Researcher: The target is a bacterial LAGLIDADG homing endonuclease domain-containing protein, possibly just one domain of it: MQGNKTLVNAPEDKVFWVHDGPKLRNLVDLRDLLQGLKESMFKFHVSEAKNDFANWINDVLGEAELAKKLRKIKSKRYTFKALNNYLVDHFGV

The starting binder is a nanobody, numbered sequentially along its chain rather than by an antibody scheme: EVQLVESGGGLVEAGGSLRLSCVASGLTFSTYSMAWFRQVPGQEREFVSHIGWSGGYTYYADSVKGRFTISRDNAKNAMYLQMNELKPDDTAVYYCAAIDPDVVYPSQIKENAFWGQGTQVTVSS

Structure prediction before any mutation:
Amino acid sequence: MQGNKTLVNAPEDKVFWVHDGPKLRNLVDLRDLLQGLKESMFKFHVSEAKNDFANWINDVLGEAELAKKLRKIKSKRYTFKALNNYLVDHFGV
Amino acid sequence: EVQLVESGGGLVEAGGSLRLSCVASGLTFSTYSMAWFRQVPGQEREFVSHIGWSGGYTYYADSVKGRFTISRDNAKNAMYLQMNELKPDDTAVYYCAAIDPDVVYPSQIKENAFWGQGTQVTVSS
Repeated sequence: MQGNKTLVNAPEDKVFWVHDGPKLRNLVDLRDLLQGLKESMFKFHVSEAKNDFANWINDVLGEAELAKKLRKIKSKRYTFKALNNYLVDHFGV
Repeated sequence: EVQLVESGGGLVEAGGSLRLSCVASGLTFSTYSMAWFRQVPGQEREFVSHIGWSGGYTYYADSVKGRFTISRDNAKNAMYLQMNELKPDDTAVYYCAAIDPDVVYPSQIKENAFWGQGTQVTVSS
């Protein structure tokens, strides 16, 4: 409750299209996705060359601090942990 | 050469149904996600529906959700749009699109897809 932000939903034309997967509207959708996402689908979006989730978080959802943290992480498991901690700490969810 | 050819458009009374088809050639169809867009003269192309490359995940614009069903048959290099409970507001040219795998949200599609020539759907009141 203390200092909690309101969760931002992406506009319809900027909803994240997971490669052969669900559509993500916000950070909670991303957290839910990561729990069950196959490693091959995660690595399609996150590699040494890119992090599509971080780019979307920064460019569409406006969470530059989170995006910066996630760009340093290549593991699905640790991406989930960082995202979950950020959501709890800043959004209370 | 990549070609996408839409068919199945036509004139139908409000409340009726149509089934659109899109047949692809010149690409490895099963590696592309596919979408339907529609366009009314004087307006930008409007997203209608998207289907993942395996067919397991679908997404619909709010205006068509519950009335339209997207599907694909990778063995036939084909995608379909079943349109039920048609309304005059559904009147448009419908385009299929084969979407570049690097696209991660709809506003990127216009510049990063192969497009068909379109098929007219007209819904009379």

Where do they meet?

Modeller: The site includes the target's strand residues F16, W17 and G21 to K23, loop residues such as D13, K14, H19 and D20, and helical residues such as F44, D52, W56 and V60. The nanobody's CDR2 lies along target H19 to K23, while CDR3 reaches from the D13 loop to the helices. Both loops and framework F47 touch target W17. All structures and binding outcomes here are computed, not measured.

Researcher: The first candidate is Y105W, in CDR3, where the tyrosine packs against target K14, W56 and V60. What happens?

Modeller: Predicted affinity is essentially unchanged, so the working design keeps Y105. Tryptophan touches the same residues, suggesting that either aromatic can cover this patch in the starting design.

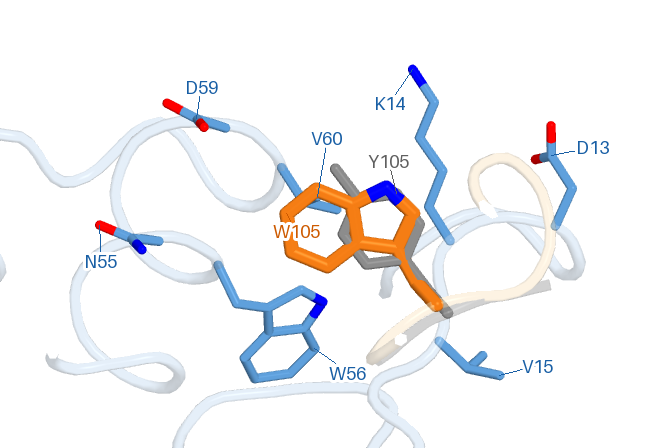
Y105W near target K14, W56 and V60, with the old side chain gray, the new one orange and target residues blue. Dashes in these pictures mark polar contacts in a single prediction; the description keeps to bonds found in a majority of the models.

Researcher: Next door, P106 rests on target D13, K14 and W17. How does P106H fare?

Modeller: It is predicted to bind worse, and proline stays. No reliable pose emerges, so I can only infer that a polar aromatic ring fits this spot less well than a compact aliphatic one.

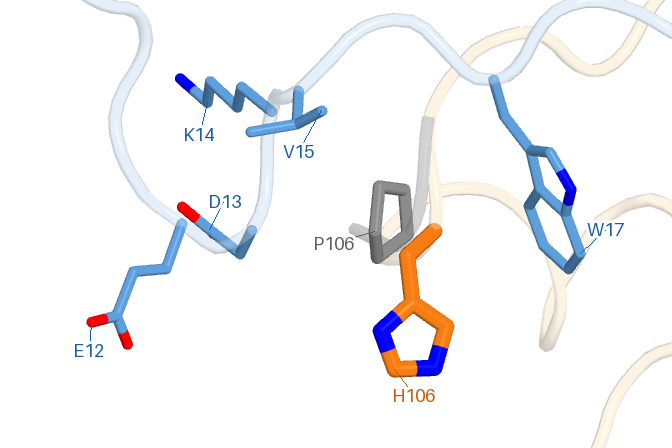
P106H with target D13, K14 and W17.

Researcher: What about G55S in CDR2? The glycine only grazes target D20.

Modeller: The calculation is indifferent, and the edit is not kept. Serine finds no consistent partner on the target, so its hydroxyl probably has little to offer here.

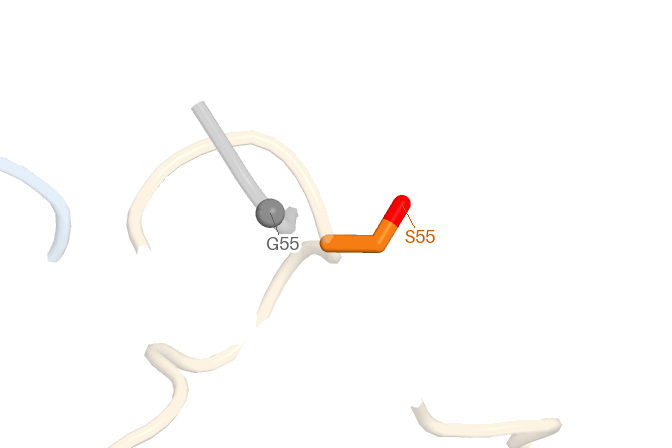
G55S, with no target residue near enough to draw.

Researcher: Y57, also in CDR2, lies against target D20, G21 and P22. And Y57W?

Modeller: Predicted affinity increases, and W57 enters the working design. It keeps that packing and adds a hydrogen bond to the backbone of target D20. Glycine leaves backbone exposed and proline stacks well with aromatics, so the broader indole plausibly covers this stretch better.

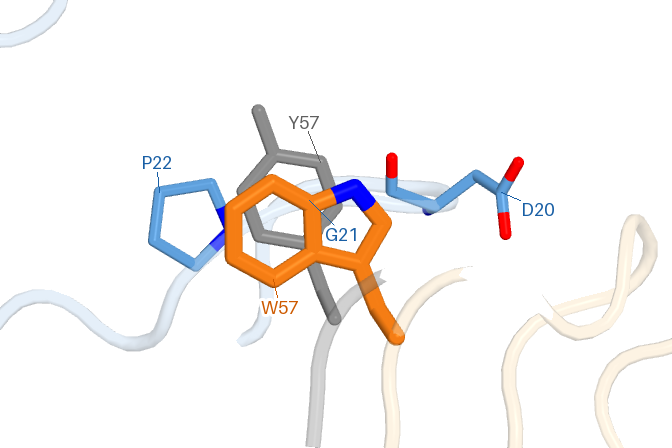
Y57W with target D20, G21 and P22.

Researcher: In CDR3, V104 packs on target F16 and D52 and forms a backbone-to-backbone hydrogen bond with target W17. What does V104F do?

Modeller: It is predicted to destabilize the complex severely, so valine remains. The model gives no trustworthy pose. With the backbones so close, a phenyl ring may not fit without pushing them apart.

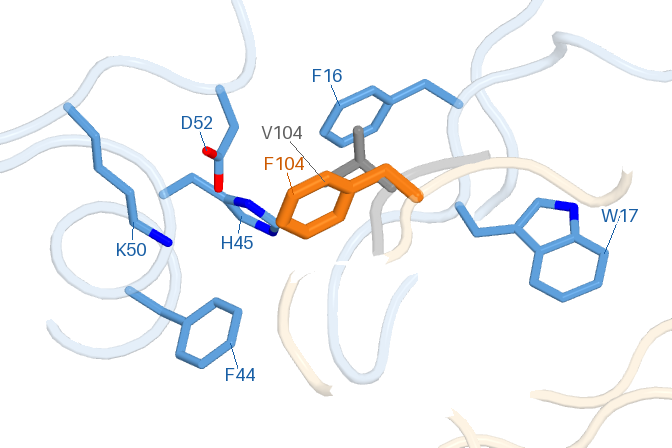
V104F with target F16, W17 and D52.

Researcher: Y105S puts serine in place of the ring that meets target K14, W56 and V60. The result?

Modeller: Predicted affinity decreases sharply, and the edit is dropped. The pose is uncertain, but serine is presumably too short to cover the nonpolar surface of target W56 and V60.

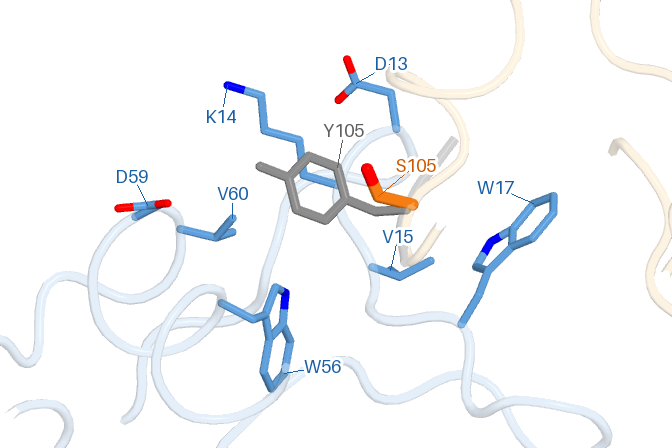
Y105S with target K14, W56 and V60.

Researcher: H50 in CDR2 packs on target W17 and hydrogen-bonds to target K23. How is H50N judged?

Modeller: It is disfavored by the calculation and set aside. There is no dependable structure to inspect. Asparagine can still form hydrogen bonds, so losing the ring against target W17 may be what costs it.

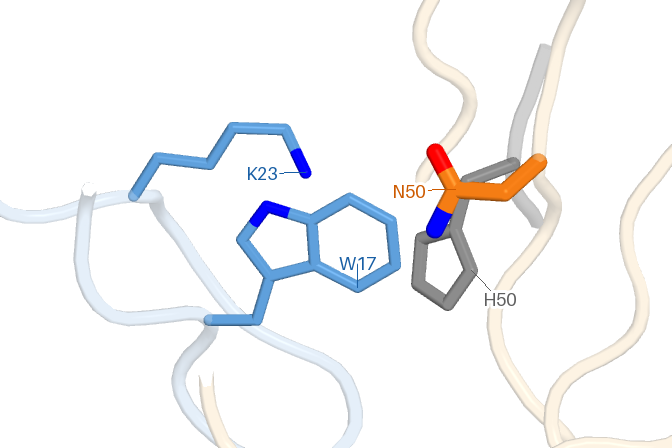
H50N with target W17 and K23.

Researcher: In the working design, CDR3's P101 touches target F44. What comes of P101Y?

Modeller: This candidate is predicted to bind much worse, so proline is retained. No pose is convincing. Tyrosine could crowd the interface, or the loop could need proline's rigidity; I cannot separate the two.

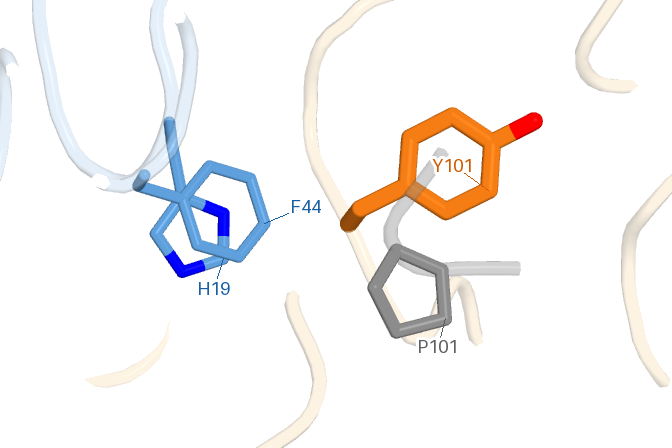
P101Y with target H19 and F44.

Researcher: Consider W53V in CDR2. The tryptophan packs on target H19 and D20, and its backbone hydrogen-bonds to D20.

Modeller: The edit is predicted to stabilize the complex, and the working design becomes Y57W+W53V. Valine still packs on both residues, without that backbone bond. Binder Y59 gains a hydrogen bond to the backbone of target K23, while W57 loses its bond to target D20. A smaller side chain may let CDR2 settle differently, though these exchanges do not clearly explain the gain.

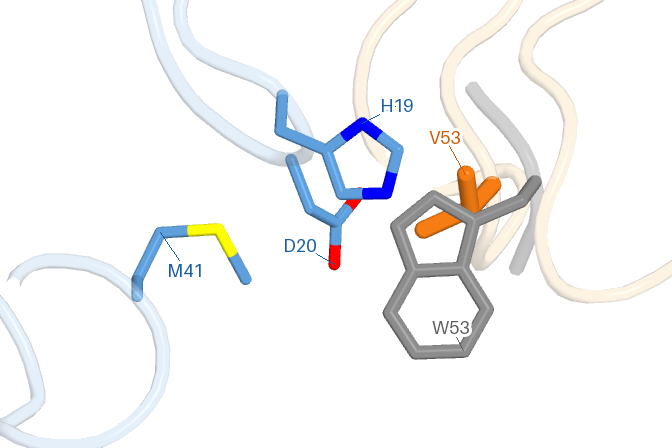
W53V with target H19, D20 and M41.

Researcher: What does Y105W do on this background? The tyrosine still contacts target K14, W56 and V60.

Modeller: This time predicted affinity decreases, and Y105 stays. Tryptophan keeps those partners and reaches target N55 and D59. Elsewhere, binder W57, Y59 and A61 gain contacts with target D20, V15 and E12, respectively. But binder Y59 loses hydrogen bonds to the backbone of target G21 and K23, and P101 leaves target F44. The larger ring seems to shift the nanobody, so an edit that is neutral in one design can be costly in another.

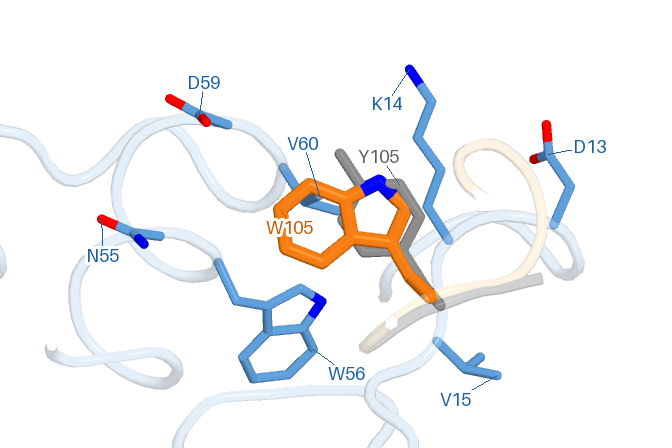
Y105W with target K14, N55, W56, D59 and V60.

Researcher: And Y105F, which removes only the hydroxyl from the side chain facing target K14, W56 and V60?

Modeller: The calculation disfavors it, so it is not adopted. Phenylalanine keeps the same partners, but binder S107 stops packing on target D13. The hydroxyl may help position the loop, although no hydrogen bond from it is evident.

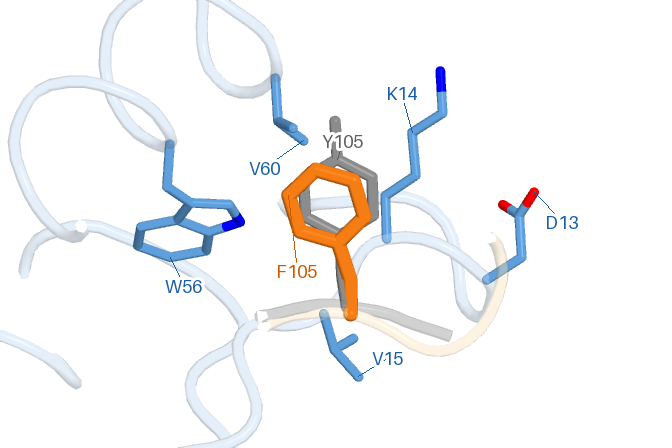
Y105F with target K14, W56 and V60.

Researcher: S107 in CDR3 packs on target D13, and their backbones share a hydrogen bond. How about S107H?

Modeller: It is predicted to destabilize the complex, and serine is kept. The backbone bond survives and binder W57 regains its bond to target D20, but the packing on target D13 disappears. A small side chain probably nestles against this loop more easily.

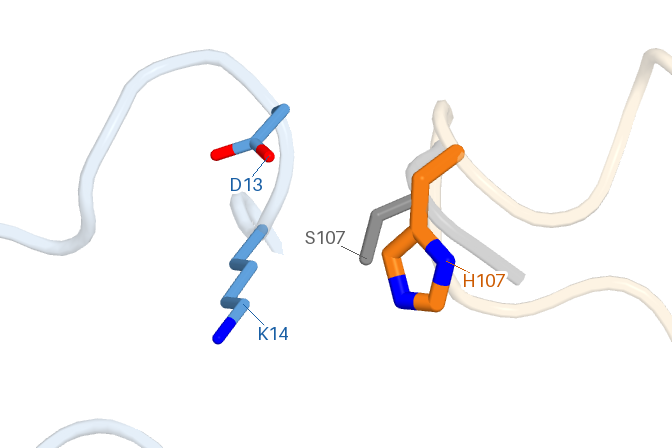
S107H with target D13 and K14.

Researcher: Y105N offers an amide where the tyrosine meets target K14, W56 and V60. What is the prediction?

Modeller: A large decrease in predicted affinity, so the working design stands. As with serine, the model cannot place the binder with confidence. A short polar group likely leaves the hydrophobic patch uncovered.

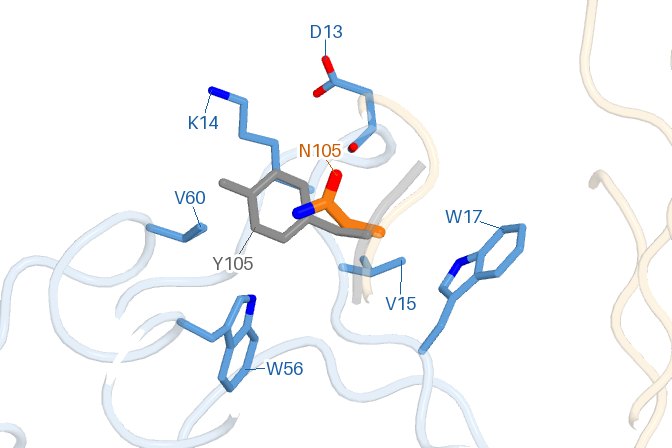
Y105N with target K14, W56 and V60.

Researcher: Take P106L, replacing the proline that sits against target D13, K14 and W17.

Modeller: It is predicted to bind about equally well, and is not carried forward. Leucine packs on target D13 and W17 but not K14. Its backbone hydrogen-bonds to that of D13, and binder W57 again bonds to target D20. Apparently another aliphatic residue can stand in for proline.

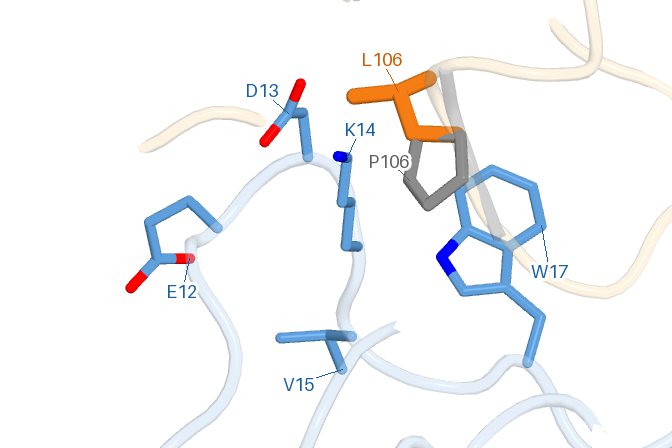
P106L with target D13, K14 and W17.

Researcher: Then what of P106W, at that same contact with target D13, K14 and W17?

Modeller: Predicted affinity decreases, leaving proline in place. Tryptophan packs on target D13 and W17, loses K14 and lacks leucine's backbone bond; binder W57 bonds to target D20 here too. Together with histidine, this suggests that aromatic rings are awkward at this position.

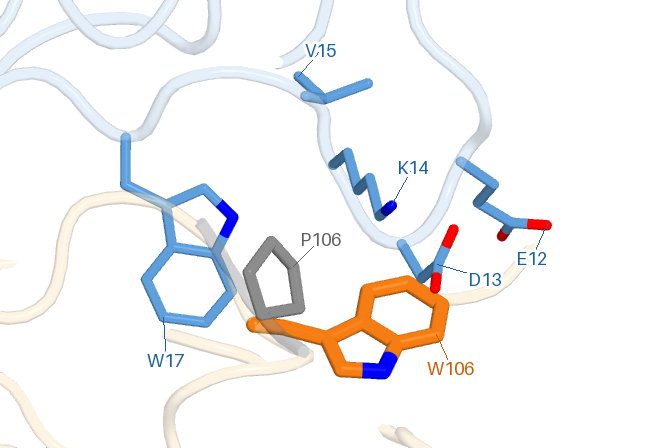
P106W with target D13, K14 and W17.

Researcher: I99 in CDR3 packs against target W17. How does the calculation treat I99H?

Modeller: It strongly disfavors the edit, and isoleucine stays. Without a credible pose the reason is a guess, but burying polar nitrogens beside target W17 could be costly where a hydrocarbon side chain fitted.

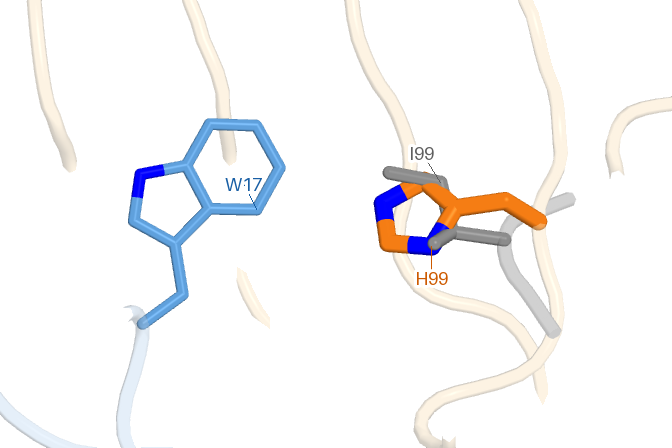
I99H with target W17.

Researcher: Y105R brings a long, charged side chain to tyrosine's place against target K14, W56 and V60. What follows?

Modeller: It is predicted to bind worse and is discarded. Arginine still reaches target K14 and V60 but loses W56, while binder W57 recovers its bond to target D20. Its long chain may replace part of the ring's packing, explaining a milder penalty than with serine or asparagine. Positive charge beside target K14 may also hurt.

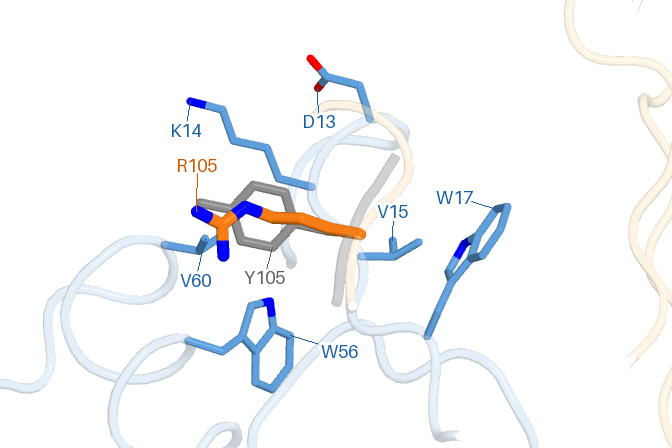
Y105R with target K14, W56 and V60.

Researcher: In CDR1, T31 just brushes target H19. What about T31G?

Modeller: Predicted affinity hardly moves, and threonine is retained. Glycine's contact with target H19 is equally marginal, so this side chain probably contributes little.

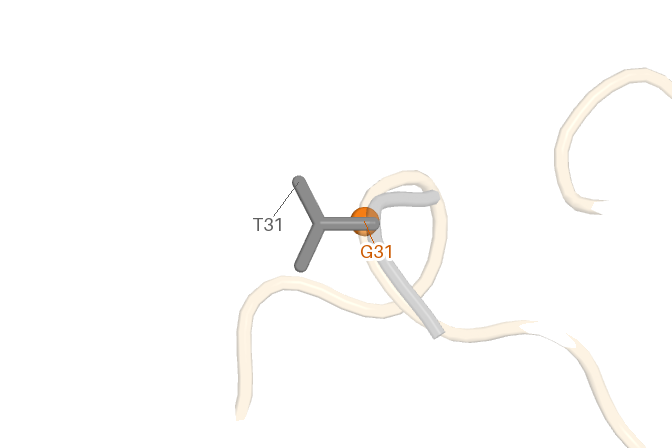
T31G, with no target residue close enough to show.

Researcher: In the current working design, H50 packs on target W17. How does H50F fare?

Modeller: Predicted affinity increases greatly, and F50 joins the working design. Phenylalanine packs on target W17, and binder Y59 now does too. Binder W57 and S107 gain hydrogen bonds to the backbone of target D20 and D13, respectively. Binder Y59 loses its bond to target K23, P101 leaves target F44, and P106 leaves target K14. A nonpolar ring probably completes the hydrophobic cluster around target W17 better than histidine does, which also fits the asparagine result.

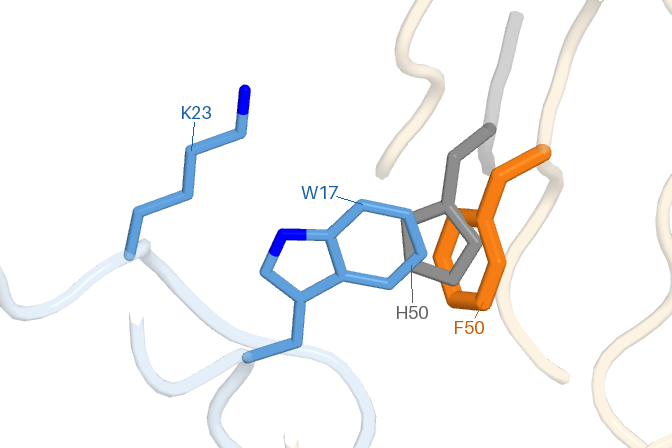
H50F with target W17 and K23.

Researcher: Which design is best overall?

Modeller: H50F+W53V+Y57W, with all its edits in CDR2. It is predicted to bind far better than the start, and its interface is modelled with confidence. Its sequence is: EVQLVESGGGLVEAGGSLRLSCVASGLTFSTYSMAWFRQVPGQEREFVSFIGVSGGWTYYADSVKGRFTISRDNAKNAMYLQMNELKPDDTAVYYCAAIDPDVVYPSQIKENAFWGQGTQVTVSS

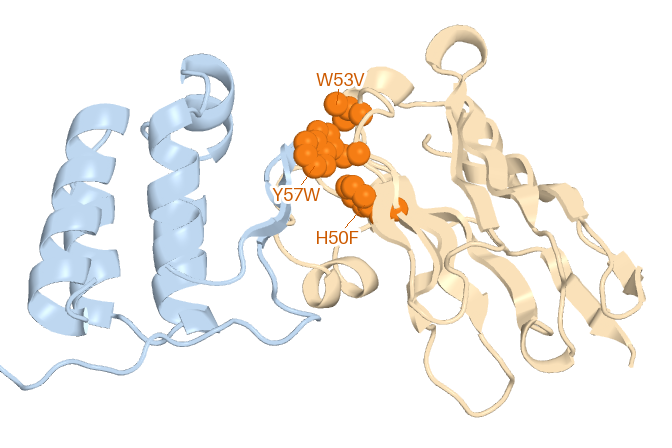
The whole final complex, with the target pale blue, the binder pale orange and side chains that differ from the start as orange spheres.

Researcher: What does this target want from a binder?

Modeller: The predictions favor a nonpolar enclosure for target W17, built from binder F47, F50, Y59, I99, P106 and I109. Phenylalanine is preferred at 50, isoleucine over histidine at 99, and proline or leucine over aromatics at 106.

Along target H19 to P22, they favor compact valine at binder position 53 and broad tryptophan at 57, with S54 hydrogen-bonding to target D20. The bond from W57 to that aspartate also appears in disfavored candidates, so it is no guarantee alone.

In CDR3, they favor tyrosine at 105 against target K14, W56 and V60, and modest side chains at 104 and 107, where the backbone pairs with target W17 and D13. Binder D102 forms a salt bridge with target K50 in the final model, though no edit tests it. The edits at binder positions 31 and 55 make little predicted difference. The predictions argue against aromatic replacements at 101, 104 and 107, polar replacements at 50 and 99, and above all short polar residues at 105.